User: The target is a DUF4369 domain-containing protein from Bacteroides.

Target sequence: MNEIEWKSVPGYSNYQLNMATLSVRNLSTNKNLVLRKGMVQLIGKNGNISINIPRLLFCVSKGVDPRRVPRNIIVVLENGHPVAYDRSSYMSGKIKSVYHEKTNQNPLESYTNARNFIDNIISAMESGDYTTVVKSLYGYRDKLIGRIMKNGVMRNENEAVELASAAIERTVSNIVSGVPVFFPFQYMYGVAKGISMDVHRAEKATRDFIRSNPNYKSYEKRDII

Starting binder: DVLAEAVARILGLMTDDPEESAENARELITFVFENADELTPRELIDVLLMMRGFIAFLALEYPDNEEVQEVYRDFMEAFDRKIAELRR

All structures and binding effects here are computed, and none has been tested experimentally.

What does swapping the binder's Ala4 for threonine do?

Expert: Ala4, in helix 1, rests against target Leu108. Ala4Thr is expected to hurt, and the binder no longer has a reliable placement. Threonine's branched, polar side chain may fit poorly against leucine.

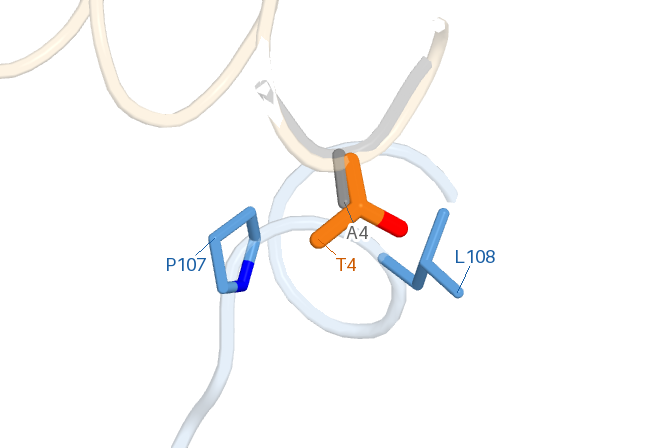
Ala4Thr overlaid on the parent's pose, with the old side chain gray, the new one orange, and target Pro107 and Leu108 blue. The close-ups each come from a single predicted structure, whose polar contacts are dashed; some don't hold up in repeat predictions, and the text doesn't count them.

User: What about Arg52Leu, in helix 3?

Expert: Arg52 has no steady target partner. The swap is predicted to diminish binding and leaves the docking uncertain. Direct contacts don't explain this.

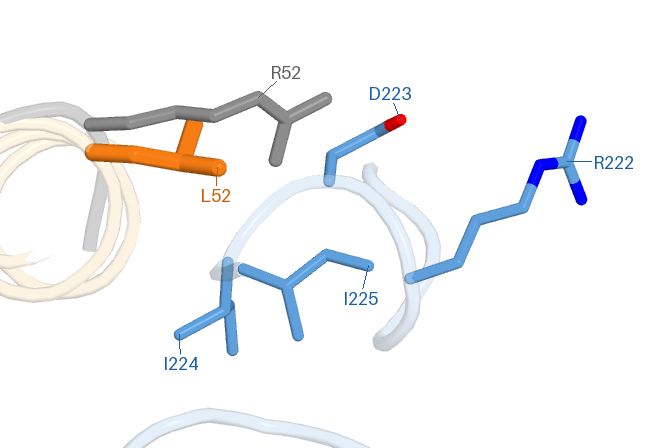
Arg52Leu overlaid on the parent's pose, near target Arg222, Asp223, Ile224 and Ile225.

User: How does Leu11Ala fare?

Expert: Leu11, in helix 1, nestles against target Tyr99 and Phe183. The modelled interaction gets weaker, with no dependable pose. Alanine is probably too short to reach those rings.

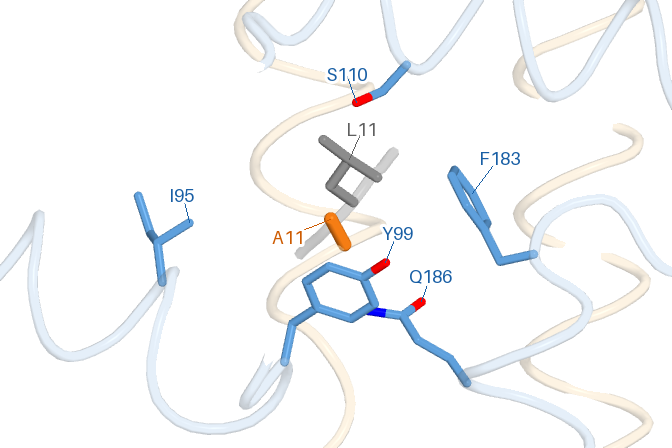
Leu11Ala among target residues including Tyr99, Phe183 and Gln186.

User: And Tyr62Gln?

Expert: Tyr62 lies in a loop, without lasting target contact. Predicted binding is about the same, so the parent stays. Glutamine also finds no partner, though the pose shifts and binder Asp46 stops packing against target Arg115. The ring seems to contribute little here.

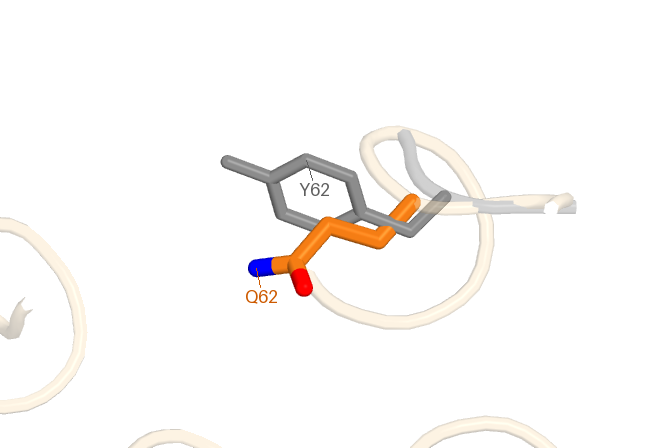
Tyr62Gln with the parent overlaid on the new pose and no target residue close enough to show.

User: What happens with Phe54Val?

Expert: Phe54, in helix 3, leans on target Phe183 and Gln186. The variant is predicted to bind more weakly and cannot be placed with confidence. Valine likely lacks the reach and flat surface of the ring.

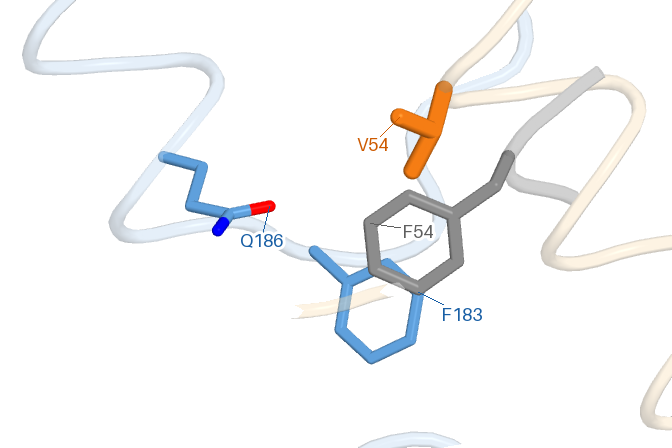
Phe54Val beside target Phe183 and Gln186.

User: What does the Ala56Leu trial show?

Expert: Ala56, in helix 3, makes no consistent target contact. The modelled interaction is essentially unchanged, and the swap is not kept. Leucine reaches target Phe209 and Tyr216 in a shifted pose, so added contact need not mean added benefit.

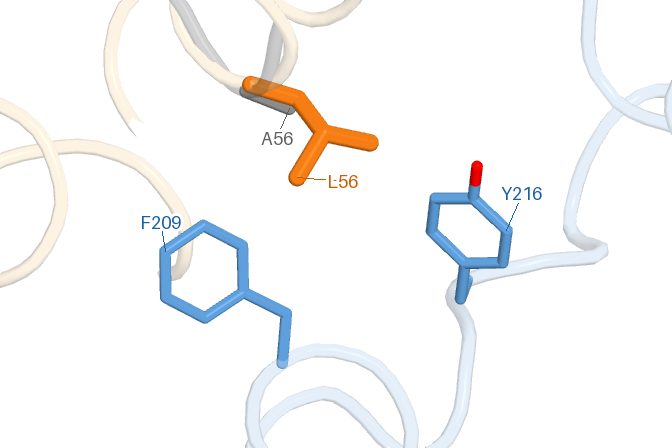
Ala56Leu near target Phe209 and Tyr216, with the parent overlaid on the new pose.

User: How about Leu11Glu?

Expert: This replaces the leucine touching target Tyr99 and Phe183 with an acid. It is expected to hurt, and no clear binding arrangement emerges. Burying a charge against aromatic rings is probably costly.

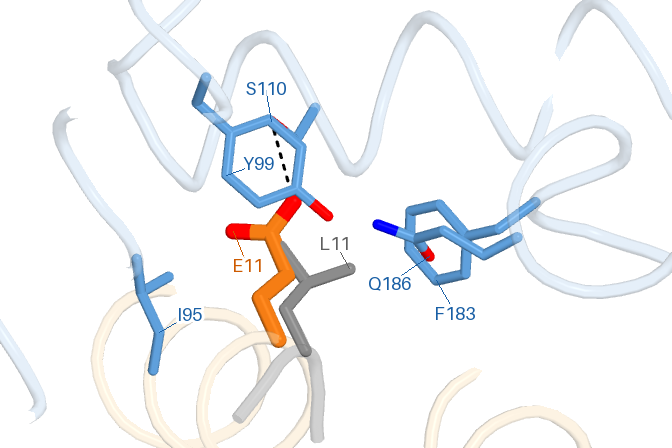
Leu11Glu with target Ile95, Tyr99, Ser110, Phe183 and Gln186.

User: And Leu11Phe?

Expert: The same leucine, beside target Tyr99 and Phe183, now becomes aromatic. This is predicted to diminish binding, again without a trustworthy pose. Taken with alanine and glutamate, it suggests that the site needs leucine's size and shape as well as its hydrophobicity.

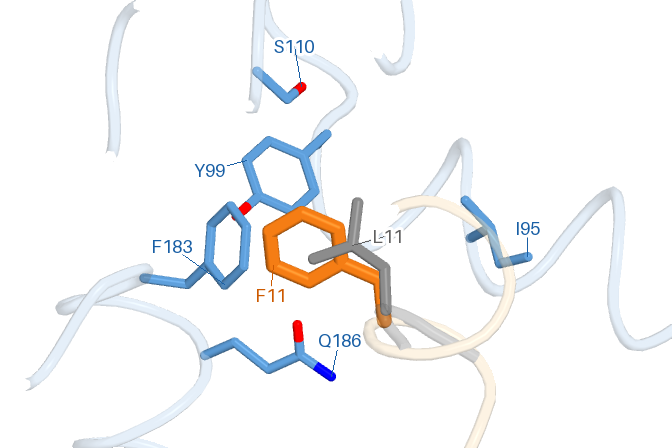
Leu11Phe overlaid on the parent's pose, near target residues including Tyr99 and Phe183.

User: What does Leu49Arg do?

Expert: Leu49, in helix 3, lies against target Phe182. The modelled interaction gets weaker, and the binder's placement becomes uncertain. Arginine may be too long, or be repelled by nearby target Arg115.

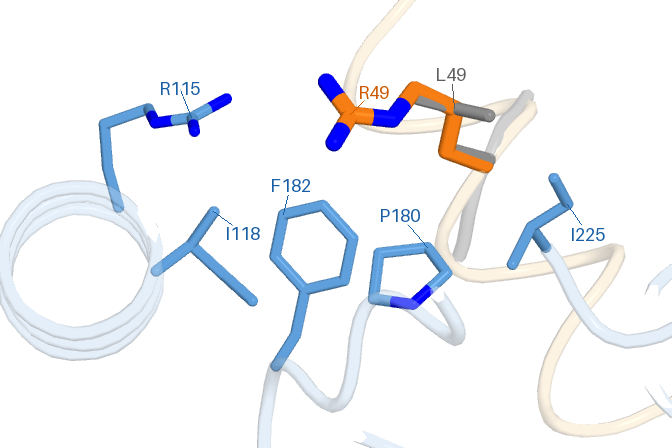
Leu49Arg overlaid on the parent's pose, near target residues including Arg115, Pro180 and Phe182.

User: What about Leu49Asn?

Expert: The leucine on target Phe182 becomes a small, neutral amide. This variant is predicted to bind more tightly and becomes the parent. Asparagine keeps that contact, the pose shifts, and binder Ile10 meets target Phe183. A compact, uncharged residue may let the helices settle in a way arginine cannot.

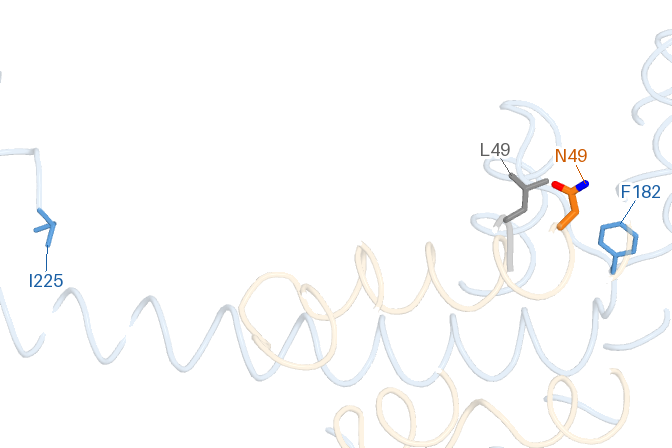
Leu49Asn beside target Phe182 and Ile225.

User: How does Asn24Val compare with that parent?

Expert: Asn24, in helix 2, has no regular target partner. The swap is predicted to boost binding and is carried forward. Valine only grazes target Met91, but binder Glu20 gains a salt bridge to target Lys94, while binder Glu23 and Asn49 meet target Met91 and Tyr219, respectively. The benefit may come largely from seating helix 2 better.

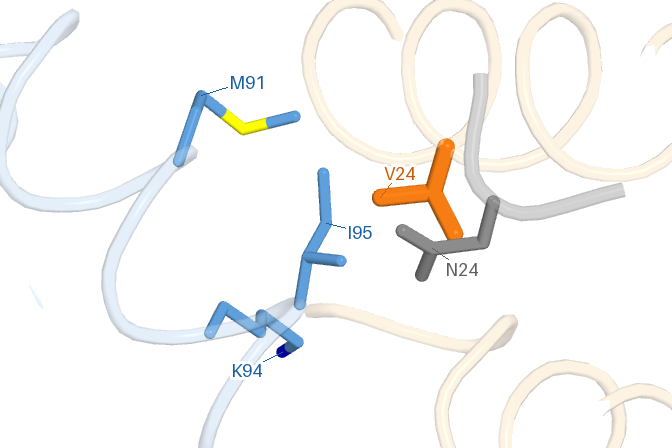
Asn24Val with target Met91, Lys94 and Ile95.

User: And Asp64Arg?

Expert: Asp64, in a loop, just brushes target Arg36. Reversing its charge is expected to hurt. Arginine finds no steady partner, and binder Glu23 loses target Met91, although binder Tyr72 gains target Asn213. An acid may better suit the target's basic surface nearby.

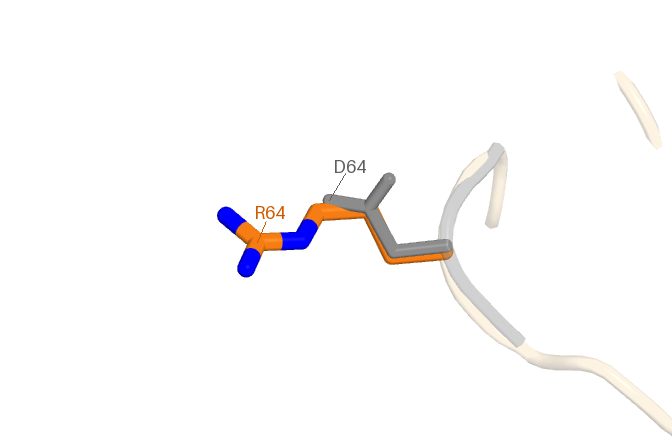
Asp64Arg with the parent overlaid on the new pose and no target residue near enough to draw.

User: What comes of Ala4Glu?

Expert: In this parent, Ala4 touches target Pro107 and Leu108. The variant is predicted to bind far more weakly. Glutamate keeps both neighbors, but binder Leu11, Glu20 and Glu23 lose their respective contacts with target Gln186, Lys94 and Met91. As with threonine, a larger, more polar residue probably sits badly on this nonpolar patch.

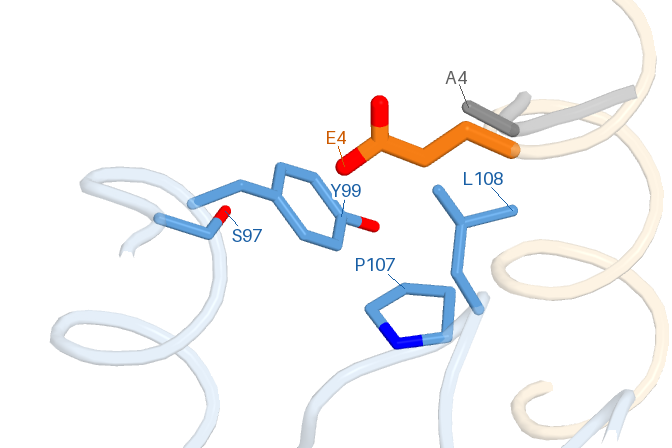
Ala4Glu near target Ser97, Tyr99, Pro107 and Leu108, with the parent overlaid on the new pose.

User: How does Phe57Leu turn out?

Expert: Phe57, in helix 3, covers target Tyr187, Gly190 and Val191. The modelled interaction gets stronger, making this the new parent. Leucine retains those partners. Binder Asn49 trades target Tyr219 for Pro180, and binder Ala8 loses target Tyr99. Leucine may fit the shallow surface around the glycine more comfortably than a rigid ring.

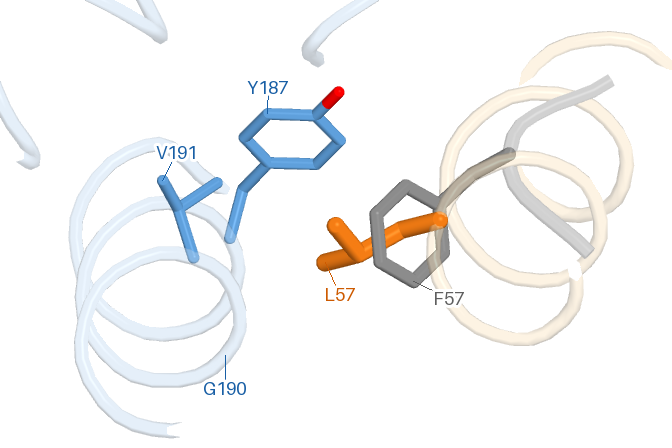
Phe57Leu against target Tyr187, Gly190 and Val191.

User: What about Glu43Gln?

Expert: Glu43, in helix 3, lightly touches target Tyr111. Removing its charge is predicted to diminish binding. Glutamine keeps that glancing contact, while binder Ile45 loses target Ile224. The local contacts offer no clear reason.

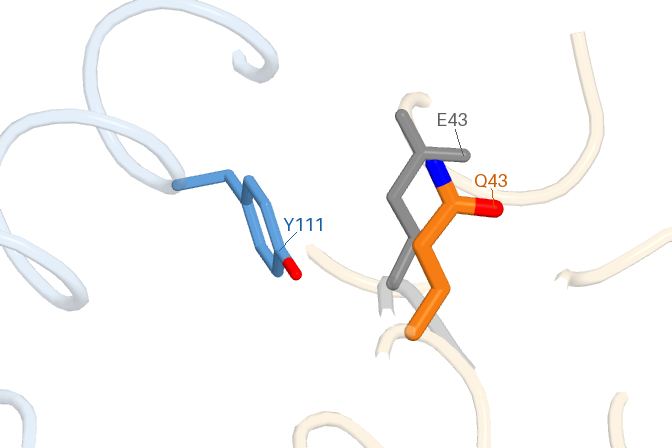
Glu43Gln beside target Tyr111.

User: And Leu60Asn?

Expert: Leu60, in helix 3, presses against target Phe209. The swap is expected to hurt. Asparagine merely skims target Arg201, which binder Pro63 also meets as the pose shifts. Binder Ile45 and Tyr72 lose target Ile224 and Phe209, respectively, and binder Arg87 loses its salt bridge to target Asp223. Leucine's hydrophobic contact likely helps hold this stretch of the target in place.

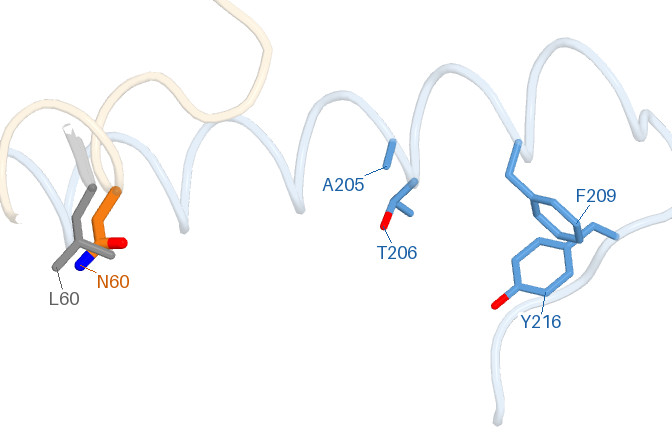
Leu60Asn with target Ala205, Thr206, Phe209 and Tyr216.

User: Which design is best overall?

Expert: The one carrying Leu49Asn, Asn24Val and Phe57Leu. It is predicted to bind far more tightly than the start, with a confidently modelled interface.

Its sequence: DVLAEAVARILGLMTDDPEESAEVARELITFVFENADELTPRELIDVLNMMRGFIALLALEYPDNEEVQEVYRDFMEAFDRKIAELRR

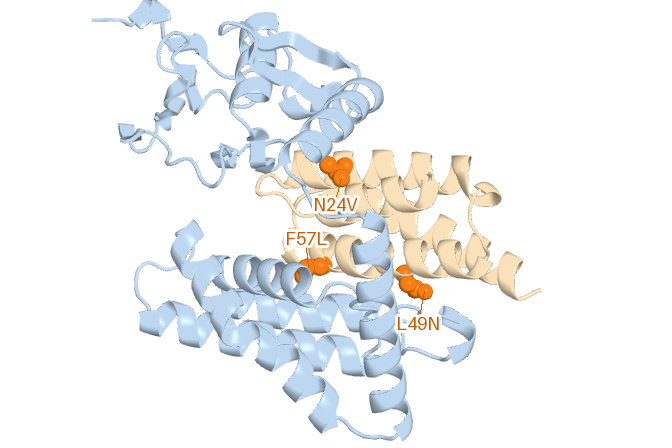
The whole final complex, with the target pale blue, the binder pale orange, and side chains that differ from the start as orange spheres.

User: What does this target want from a binder?

Expert: The predictions favor a largely hydrophobic face on binder helices 1 and 3. That means a small Ala4 against target Pro107 and Leu108, Leu11 and aromatic Phe54 against target Phe183, Leu57 over target Gly190, and Leu60 on target Phe209. They also favor compact, neutral Asn49 by target Phe182, and nonpolar Val24, which meets target Ile95 in the final model.

Around that face, binder Asp16, Asp46 and Asp64 pair with target Lys193, Arg115 and Arg201, respectively, though of these acids only Asp64 is varied.

On the binder, the predictions argue against larger polar residues at position 4, shrinking, enlarging or charging Leu11, trimming Phe54, making Leu60 polar, and arginine at 49 or 64. They also favor keeping Glu43 and Arg52, although their direct contacts are sparse.